Stepwise substitutions in a minibinder against a DUF3144 domain protein

The target is a DUF3144 domain-containing protein from Xanthomonadaceae.

Target sequence: MSQQDTPAPGTVGTPLDPAFFDCVNQYLELTNKHAQQHGLKRTSIAALYAAARFNAHVYLSVEGDAAAARSEFLDYMTTLYRRMLNEHLDGLGQERNIAVGESELAAEYAALQAAQAAAANADKPE

Starting binder: SIFREFYYNYTMSQYEKLIEQAEEILKKAIENGASPRTIRKIAEALETIQKMMEEFKEEFFKQ

In silico complex, binder last:
Amino acid sequence: MSQQDTPAPGTVGTPLDPAFFDCVNQYLELTNKHAQQHGLKRTSIAALYAAARFNAHVYLSVEGDAAAARSEFLDYMTTLYRRMLNEHLDGLGQERNIAVGESELAAEYAALQAAQAAAANADKPE
Amino acid sequence: SIFREFYYNYTMSQYEKLIEQAEEILKKAIENGASPRTIRKIAEALETIQKMMEEFKEEFFKQ
């Protein structure tokens, strides 16, 4: 739990920098604490509720025409969250050696998986 | 909107990570003396990922 002297992000369009992940890790530490106190299922829903409320607040703070942009906001946010769920389900499943079914991102991974398979077969003596 | 831009930037960063991973696989295969057929398969995979990224960009800016 040390505060490191980390440069602030200086550029727009760098959303996955160290400062972003530091924030994510702090949120995860909080959800882990709440899961110990209240259980995984209740904590999962509370985190989702909090995220939705905060993002609605941000939308209303920055949107000049909230009624007109409502559908676009909902579409981008739900699409982004669904993508993140696929990414983490795929990653955690692989990391934990758990079969998680076919990813909705399979087309994006297919070429990388072919490259990995080609490299792996080249290294196998038989 | 800010949410549209974040969606685009997040998705692009994920494609860039896939490209970096494929580039590293290709580099190591060349350094290790992999067969021309293996190198070609890896290079084709890299090209496919690059095309997916470009198609995402084109569709995103279309409408």

All structures and binding outcomes here are computed predictions, with no experiment behind them.

The first step, M12E, leaves the binder's predicted hold on the target as it was. Neither the methionine nor the glutamate, on the binder's first helix, makes a steady contact with the target, which probably explains why the added charge passes unnoticed. The starting design remains the parent, the best design so far, on which each step builds.

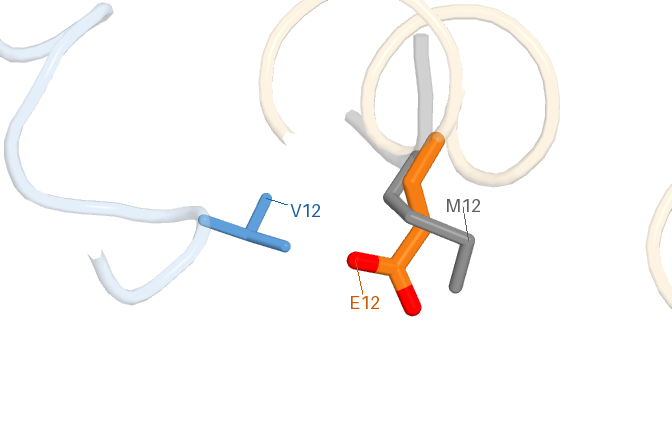
M12E near target V12, with the old side chain in gray, the new one in orange and target residues in blue. Here and below, any dashes link polar atoms that lie close in one sampled model; a bond that most other predictions lack is treated as absent in the text.

With R4N, S13D, A45L and M52S in place, the binder is predicted to bind far more loosely and has no reliable docked position. In the parent, R4 hydrogen-bonds to target Y76, S13 grazes target L16, and on the second helix A45 and M52 rest against target A115 and A107/E108 respectively. With both helices altered, no single substitution can be blamed, and all are dropped.

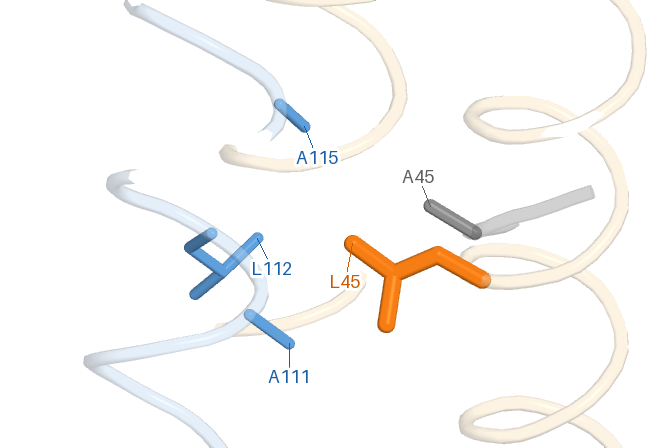
A45L with target A111, L112 and A115.

Taken alone, A45I is expected to bind less tightly than the parent. The alanine touches target A115, while isoleucine also reaches A111 and A114, so the broader contact does not explain the loss. Perhaps a stiff, β-branched side chain sits awkwardly against this flat, alanine-rich helix. The alanine stays.

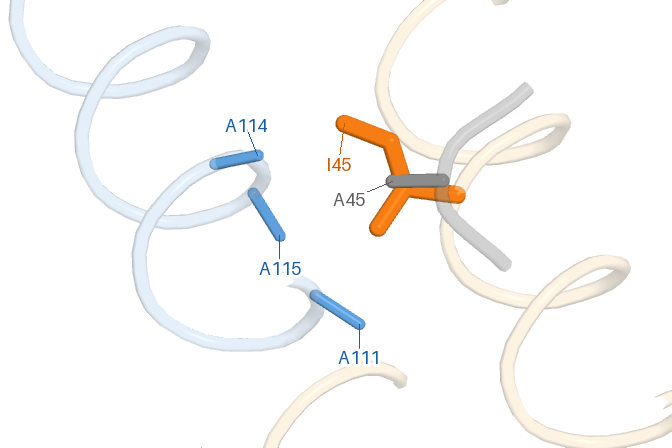
A45I with target A111, A114 and A115.

Next come I2Y, Q14K, A34F and A45Q: a better binder, by prediction. Where Q14 simply lay against target E87, K14 forms a salt bridge with it and also touches R83. F34, in the loop between the binder's helices, reaches target A119 and A122, where alanine had no steady contact. Q45 covers the same alanines that isoleucine did, but is more flexible and has a polar tip. Y2 loses the old isoleucine's faint contact with target V62. The credit cannot be divided, and all four pass into the new parent.

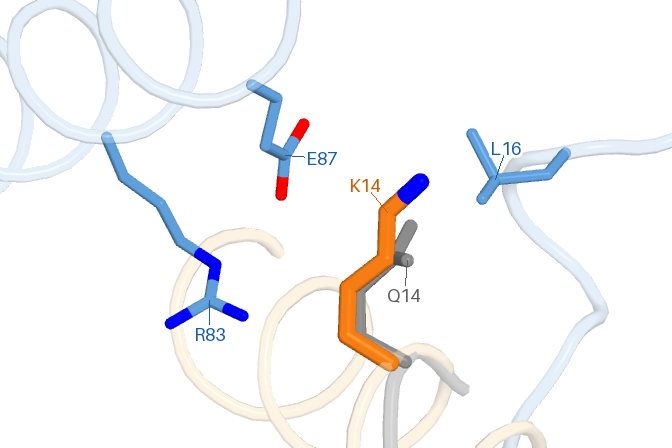
Q14K with target L16, R83 and E87.

For F3R, Y7W, E16D and M52Y together, predicted binding worsens sharply, and the model cannot place the binder with confidence. The parent's F3 sits among target V58, Y59, F73 and M77, a hydrophobic patch where a charge should be costly. Y7, lying on target Y76, T79 and L80, also gains bulk, and M52 changes at the target's E108 helix, while E16 has no steady contact to lose. The arginine is a plausible but unproven culprit, and the parent stands.

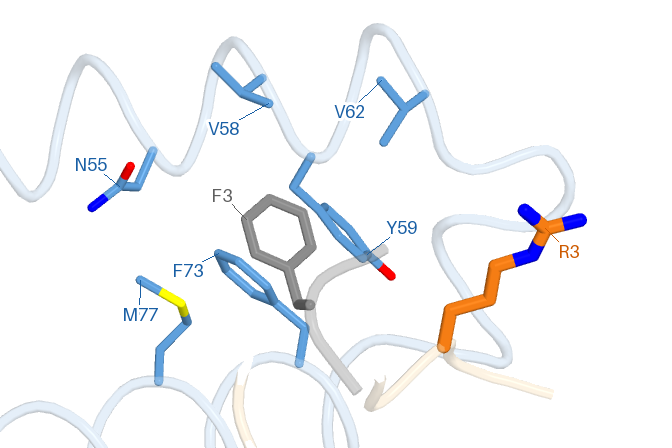
F3R, laid onto the earlier design's pose, with target V58, Y59, F73 and M77.

F3I tightens the predicted hold on the target. Isoleucine keeps target F73 and M77, gives up V58 and Y59, and adds Y76. Its neighbour in the binder, Y2, now settles onto target V58 and V62, although binder Y15 loses its hydrogen bond to target E108. The likely reading is that a compact hydrophobic side chain fits this patch and leaves room for the tyrosine. I3 is carried forward.

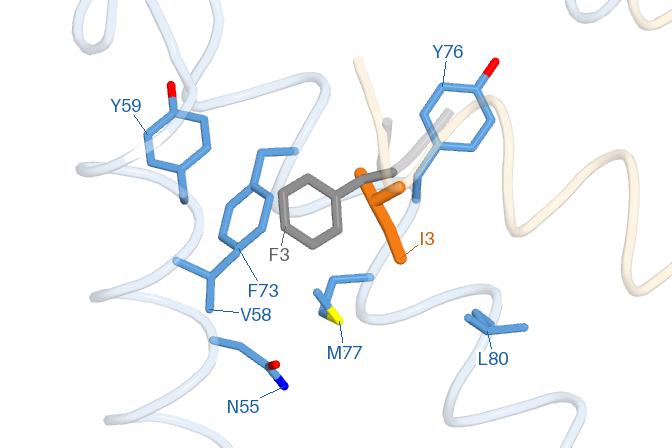
F3I with target V58, Y59, F73, Y76, M77 and L80.

Once R4Q, Y7K, F60Y and F61E are introduced, the modelled binding is far weaker and the docking becomes uncertain. The parent's R4, Y7 and F60 all converge on target Y76, and R4 by now also forms a salt bridge with target E72; F61 has no steady contact. Glutamine cannot supply that charge, and lysine replaces a ring that covered target L80. Disturbing so much around one tyrosine may be the trouble, and none of it is kept.

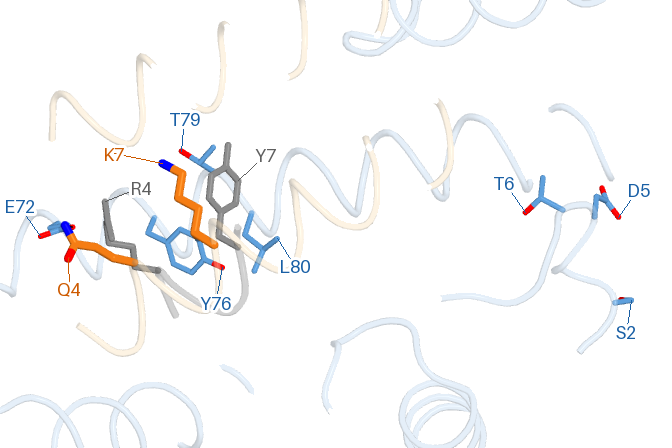
R4Q and Y7K with target E72, Y76, T79 and L80.

As a set, Y10F, L18Y, M52Y and F61T are predicted to bind less tightly than the parent. F10 retains the tyrosine's packing on target L16, L80, R83, M84 and E87, but lacks the hydroxyl that bonded to E87. Y18 gains a hydrogen bond to target E108 and trades L112 for Y109. Y52 leaves target E108 and only brushes A107, while position 61 stays out of contact. The lost hydroxyl or the looser hydrophobic packing could be responsible, and the set is discarded.

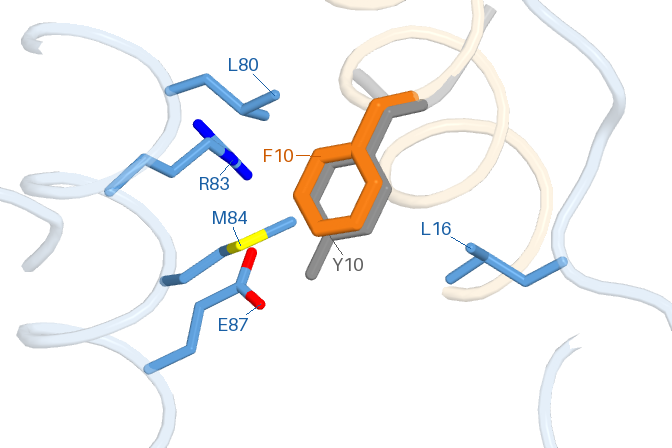
Y10F with target L16, L80, R83, M84 and E87.

R4L with Q45I: a much worse binder in the prediction. Leucine still lies against target E72 and Y76 but can make neither the salt bridge nor the hydrogen bond. I45 touches the same alanines as glutamine, yet nearby binder T48 and I49 lose target A111 and L112, respectively, as though the helix were nudged aside. Isoleucine at 45 has already fared poorly alone, so both substitutions may contribute. The parent is unchanged.

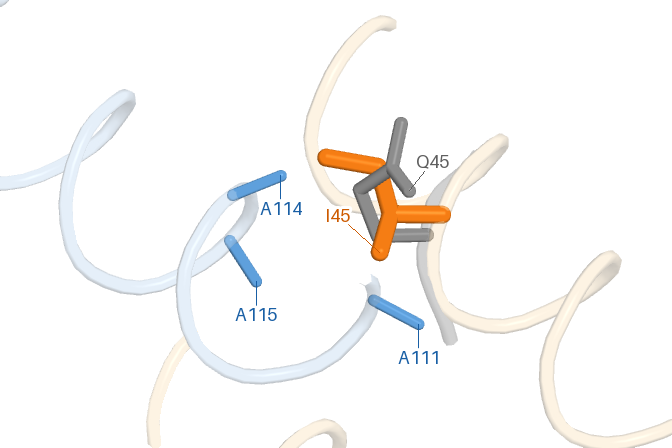
Q45I with target A111, A114 and A115.

When I3M and M52I are combined, predicted binding worsens. M3 holds target F73 and M77 but loses Y76, and I52 leaves target E108 for a glancing contact with A107. New hydrogen bonds, from the binder's S1 backbone to target E72 and from its Y15 to target E108, apparently do not repay the thinner packing. Neither substitution is retained.

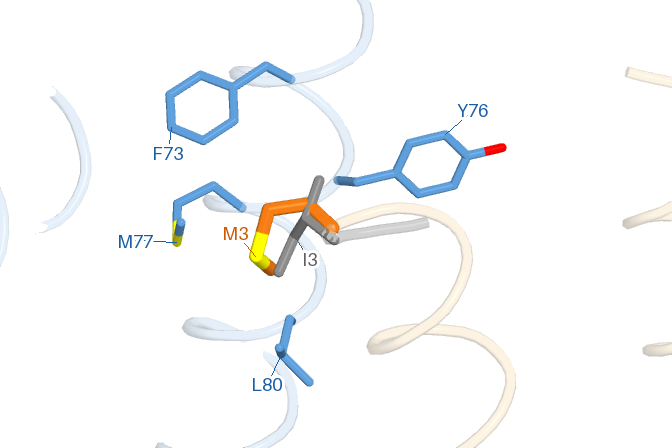
I3M with target F73, Y76, M77 and L80.

S13T leaves the computed hold about where it was. The extra methyl group turns a grazing contact with target L16 into proper packing. Binder F6 also picks up target V12, and binder Q63 hydrogen-bonds to target Y76. These gains at the rim seem to be worth little, and the parent keeps its serine.

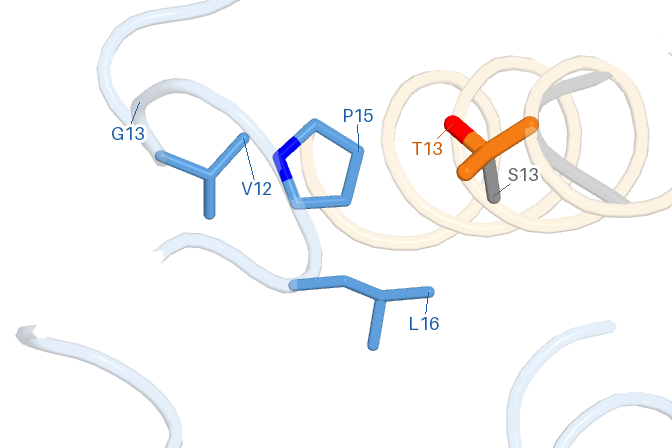
S13T with target V12, G13, P15 and L16.

Carrying F6T, Y7F, E16P and I42G, the binder is expected to bind far more weakly, and no dependable complex emerges. Threonine removes the ring that lay on target L80, Y7 loses its hydroxyl, and glycine removes the side chain that met target A119. E16 has no steady contact, but proline and glycine both destabilize helices, so the binder's own fold may suffer too. All four are left behind.

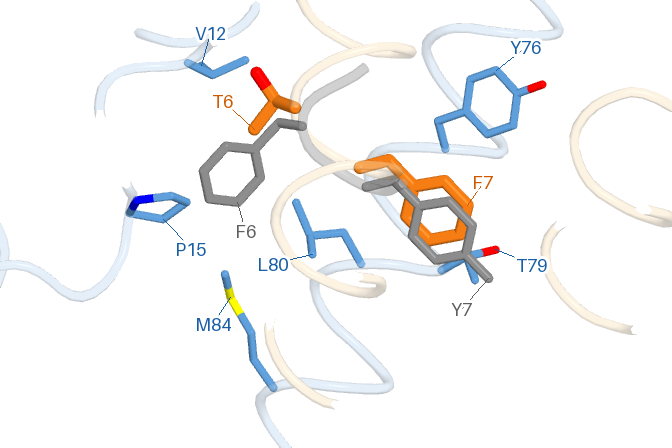
Y7F and F6T with target P15, Y76, T79, L80 and M84.

Together, Y2F and Y7K are predicted to bind far less tightly than the parent, again without a trustworthy placement. Y2F preserves the ring that sat on target V58 and V62, whereas Y7K puts a charge where a ring covered target Y76, T79 and L80. Every variant replacing Y7 has lost its docking, which points to that position, though it is never changed alone. The parent keeps both tyrosines.

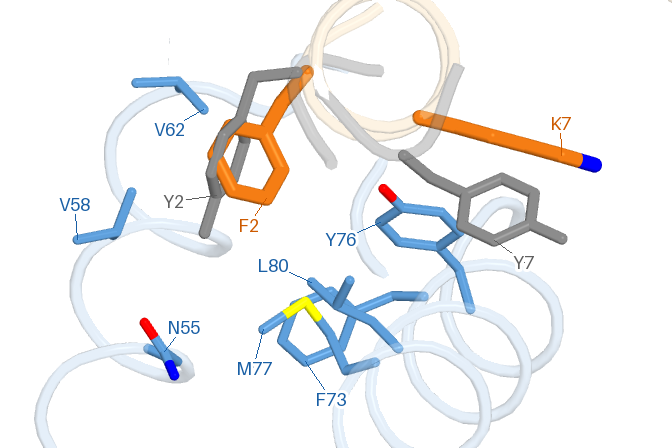
Y2F and Y7K with target V58, V62, F73, Y76 and L80.

E24N with F34L: no real change in predicted binding. Binder position 24 makes no steady contact either way, and L34 keeps target A122 while letting go of A119. The loop seems not to need an aromatic ring, but nothing is gained and the parent stays.

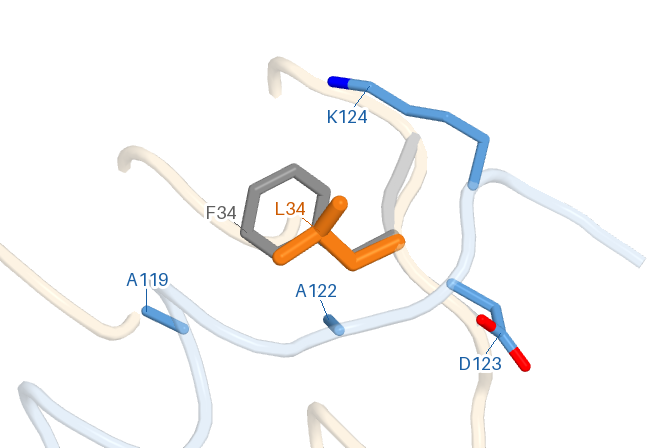
F34L with target A119, A122, D123 and K124.

In the case of Y15F and M52F, predicted binding holds. F15 rests on target E108 as the tyrosine did, and the hydroxyl it lacks was making no hydrogen bond in this parent. F52 shifts from target E108 to A107. A ring is thus tolerable at 52, at least in this pairing, but the pair is not adopted.

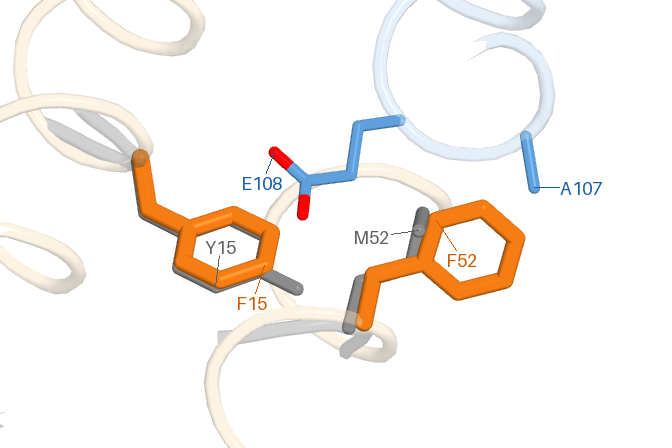
M52F and Y15F with target A107 and E108.

F34Y leaves the modelled grip essentially unchanged. Tyrosine keeps target A119 and A122 and extends to K124. That residue lies in the target's C-terminal tail, which is probably too mobile to reward an extra contact. F34 remains.

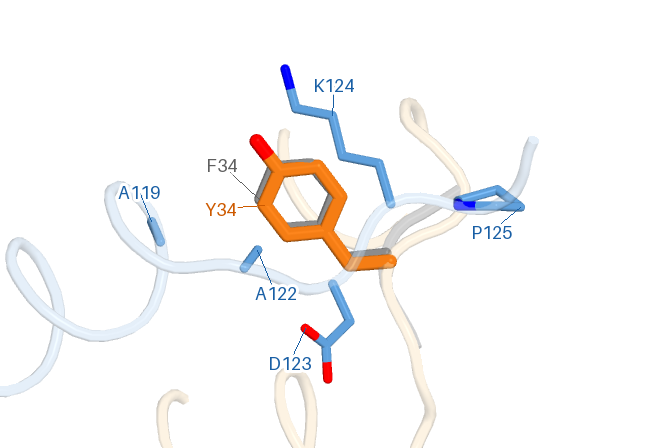
F34Y with target A119, A122, K124 and P125.

With T11V and K41E, the binder is predicted to bind more tightly. Valine, similar in shape to threonine but wholly nonpolar, packs against target R83, which threonine only grazed, presumably along the arginine's aliphatic stem. Position 41 only skims target A118 with either charge. Binder Q63 bonds to target Y76, but it has also done so in variants that brought no gain. V11 offers the more visible explanation, although the charge reversal may matter too, and both enter the parent.

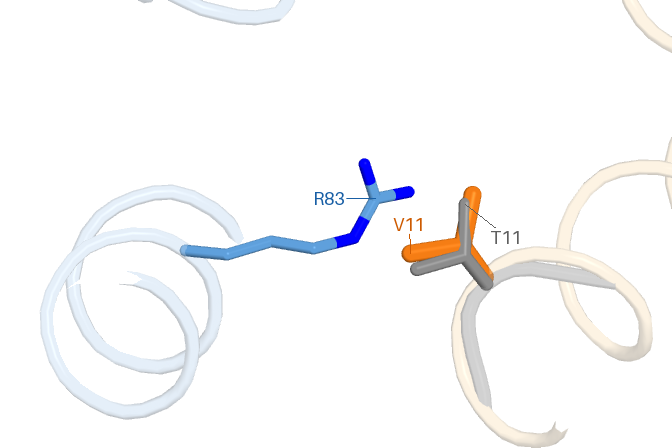
T11V with target R83.

L18F, A22P, E41W and Q45M, taken together, are expected to bind far less tightly, and the model finds no convincing arrangement. In the parent, L18 lies on target E108 and L112, A22 brushes L112, and E41 and Q45 face the alanines further along that target helix. Larger rings and a methionine could crowd this face, and a mid-helix proline probably distorts the binder. The set is rejected.

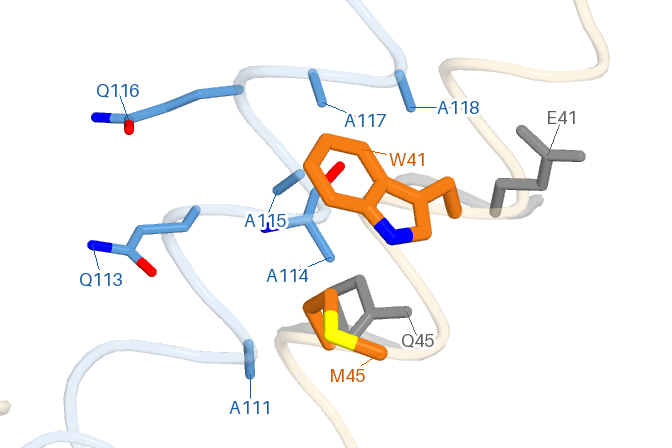
Q45M and E41W, laid onto the earlier design's pose, with target A111, A114, A115 and A118.

The best design overall is therefore the T11V and K41E variant, which also carries I2Y, F3I, Q14K, A34F and A45Q. It is predicted to bind far better than the start, with a confidently modelled interface.

Final binder: SYIREFYYNYVMSKYEKLIEQAEEILKKAIENGFSPRTIREIAEQLETIQKMMEEFKEEFFKQ

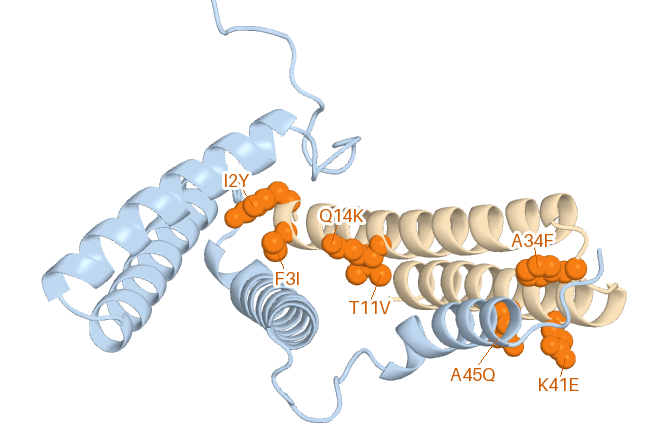
The final complex, with the target in pale blue, the binder in pale orange and side chains that differ from the start as orange spheres.

The predictions favor a binder whose first helix covers the target's hydrophobic surface from V58 to M84 and meets the acidic residues at its edges. Binder position 3 does best with a compact hydrophobic side chain against target F73, Y76 and M77; isoleucine there is the only gain isolated by a single substitution. Around it, the favored designs keep rings at 2, 6 and 7, with Y7 across target Y76, T79 and L80. They keep R4 for target E72 and Y76, Y10 and K14 for target E87, and a small nonpolar V11 against target R83, though support for these comes from combined substitutions.

Along the target's helix from A107 to A119, the predictions favor close nonpolar packing from binder L18, I25, I42, I49 and M52, with glutamine or alanine at 45. Loop position 34 accepts phenylalanine, leucine or tyrosine about equally. They argue against isoleucine at 45 and, less directly, against charges at 3 or 7, removing the arginine at 4, and proline or glycine within the helices. Extra contacts at the rim of the site do not by themselves improve predicted binding.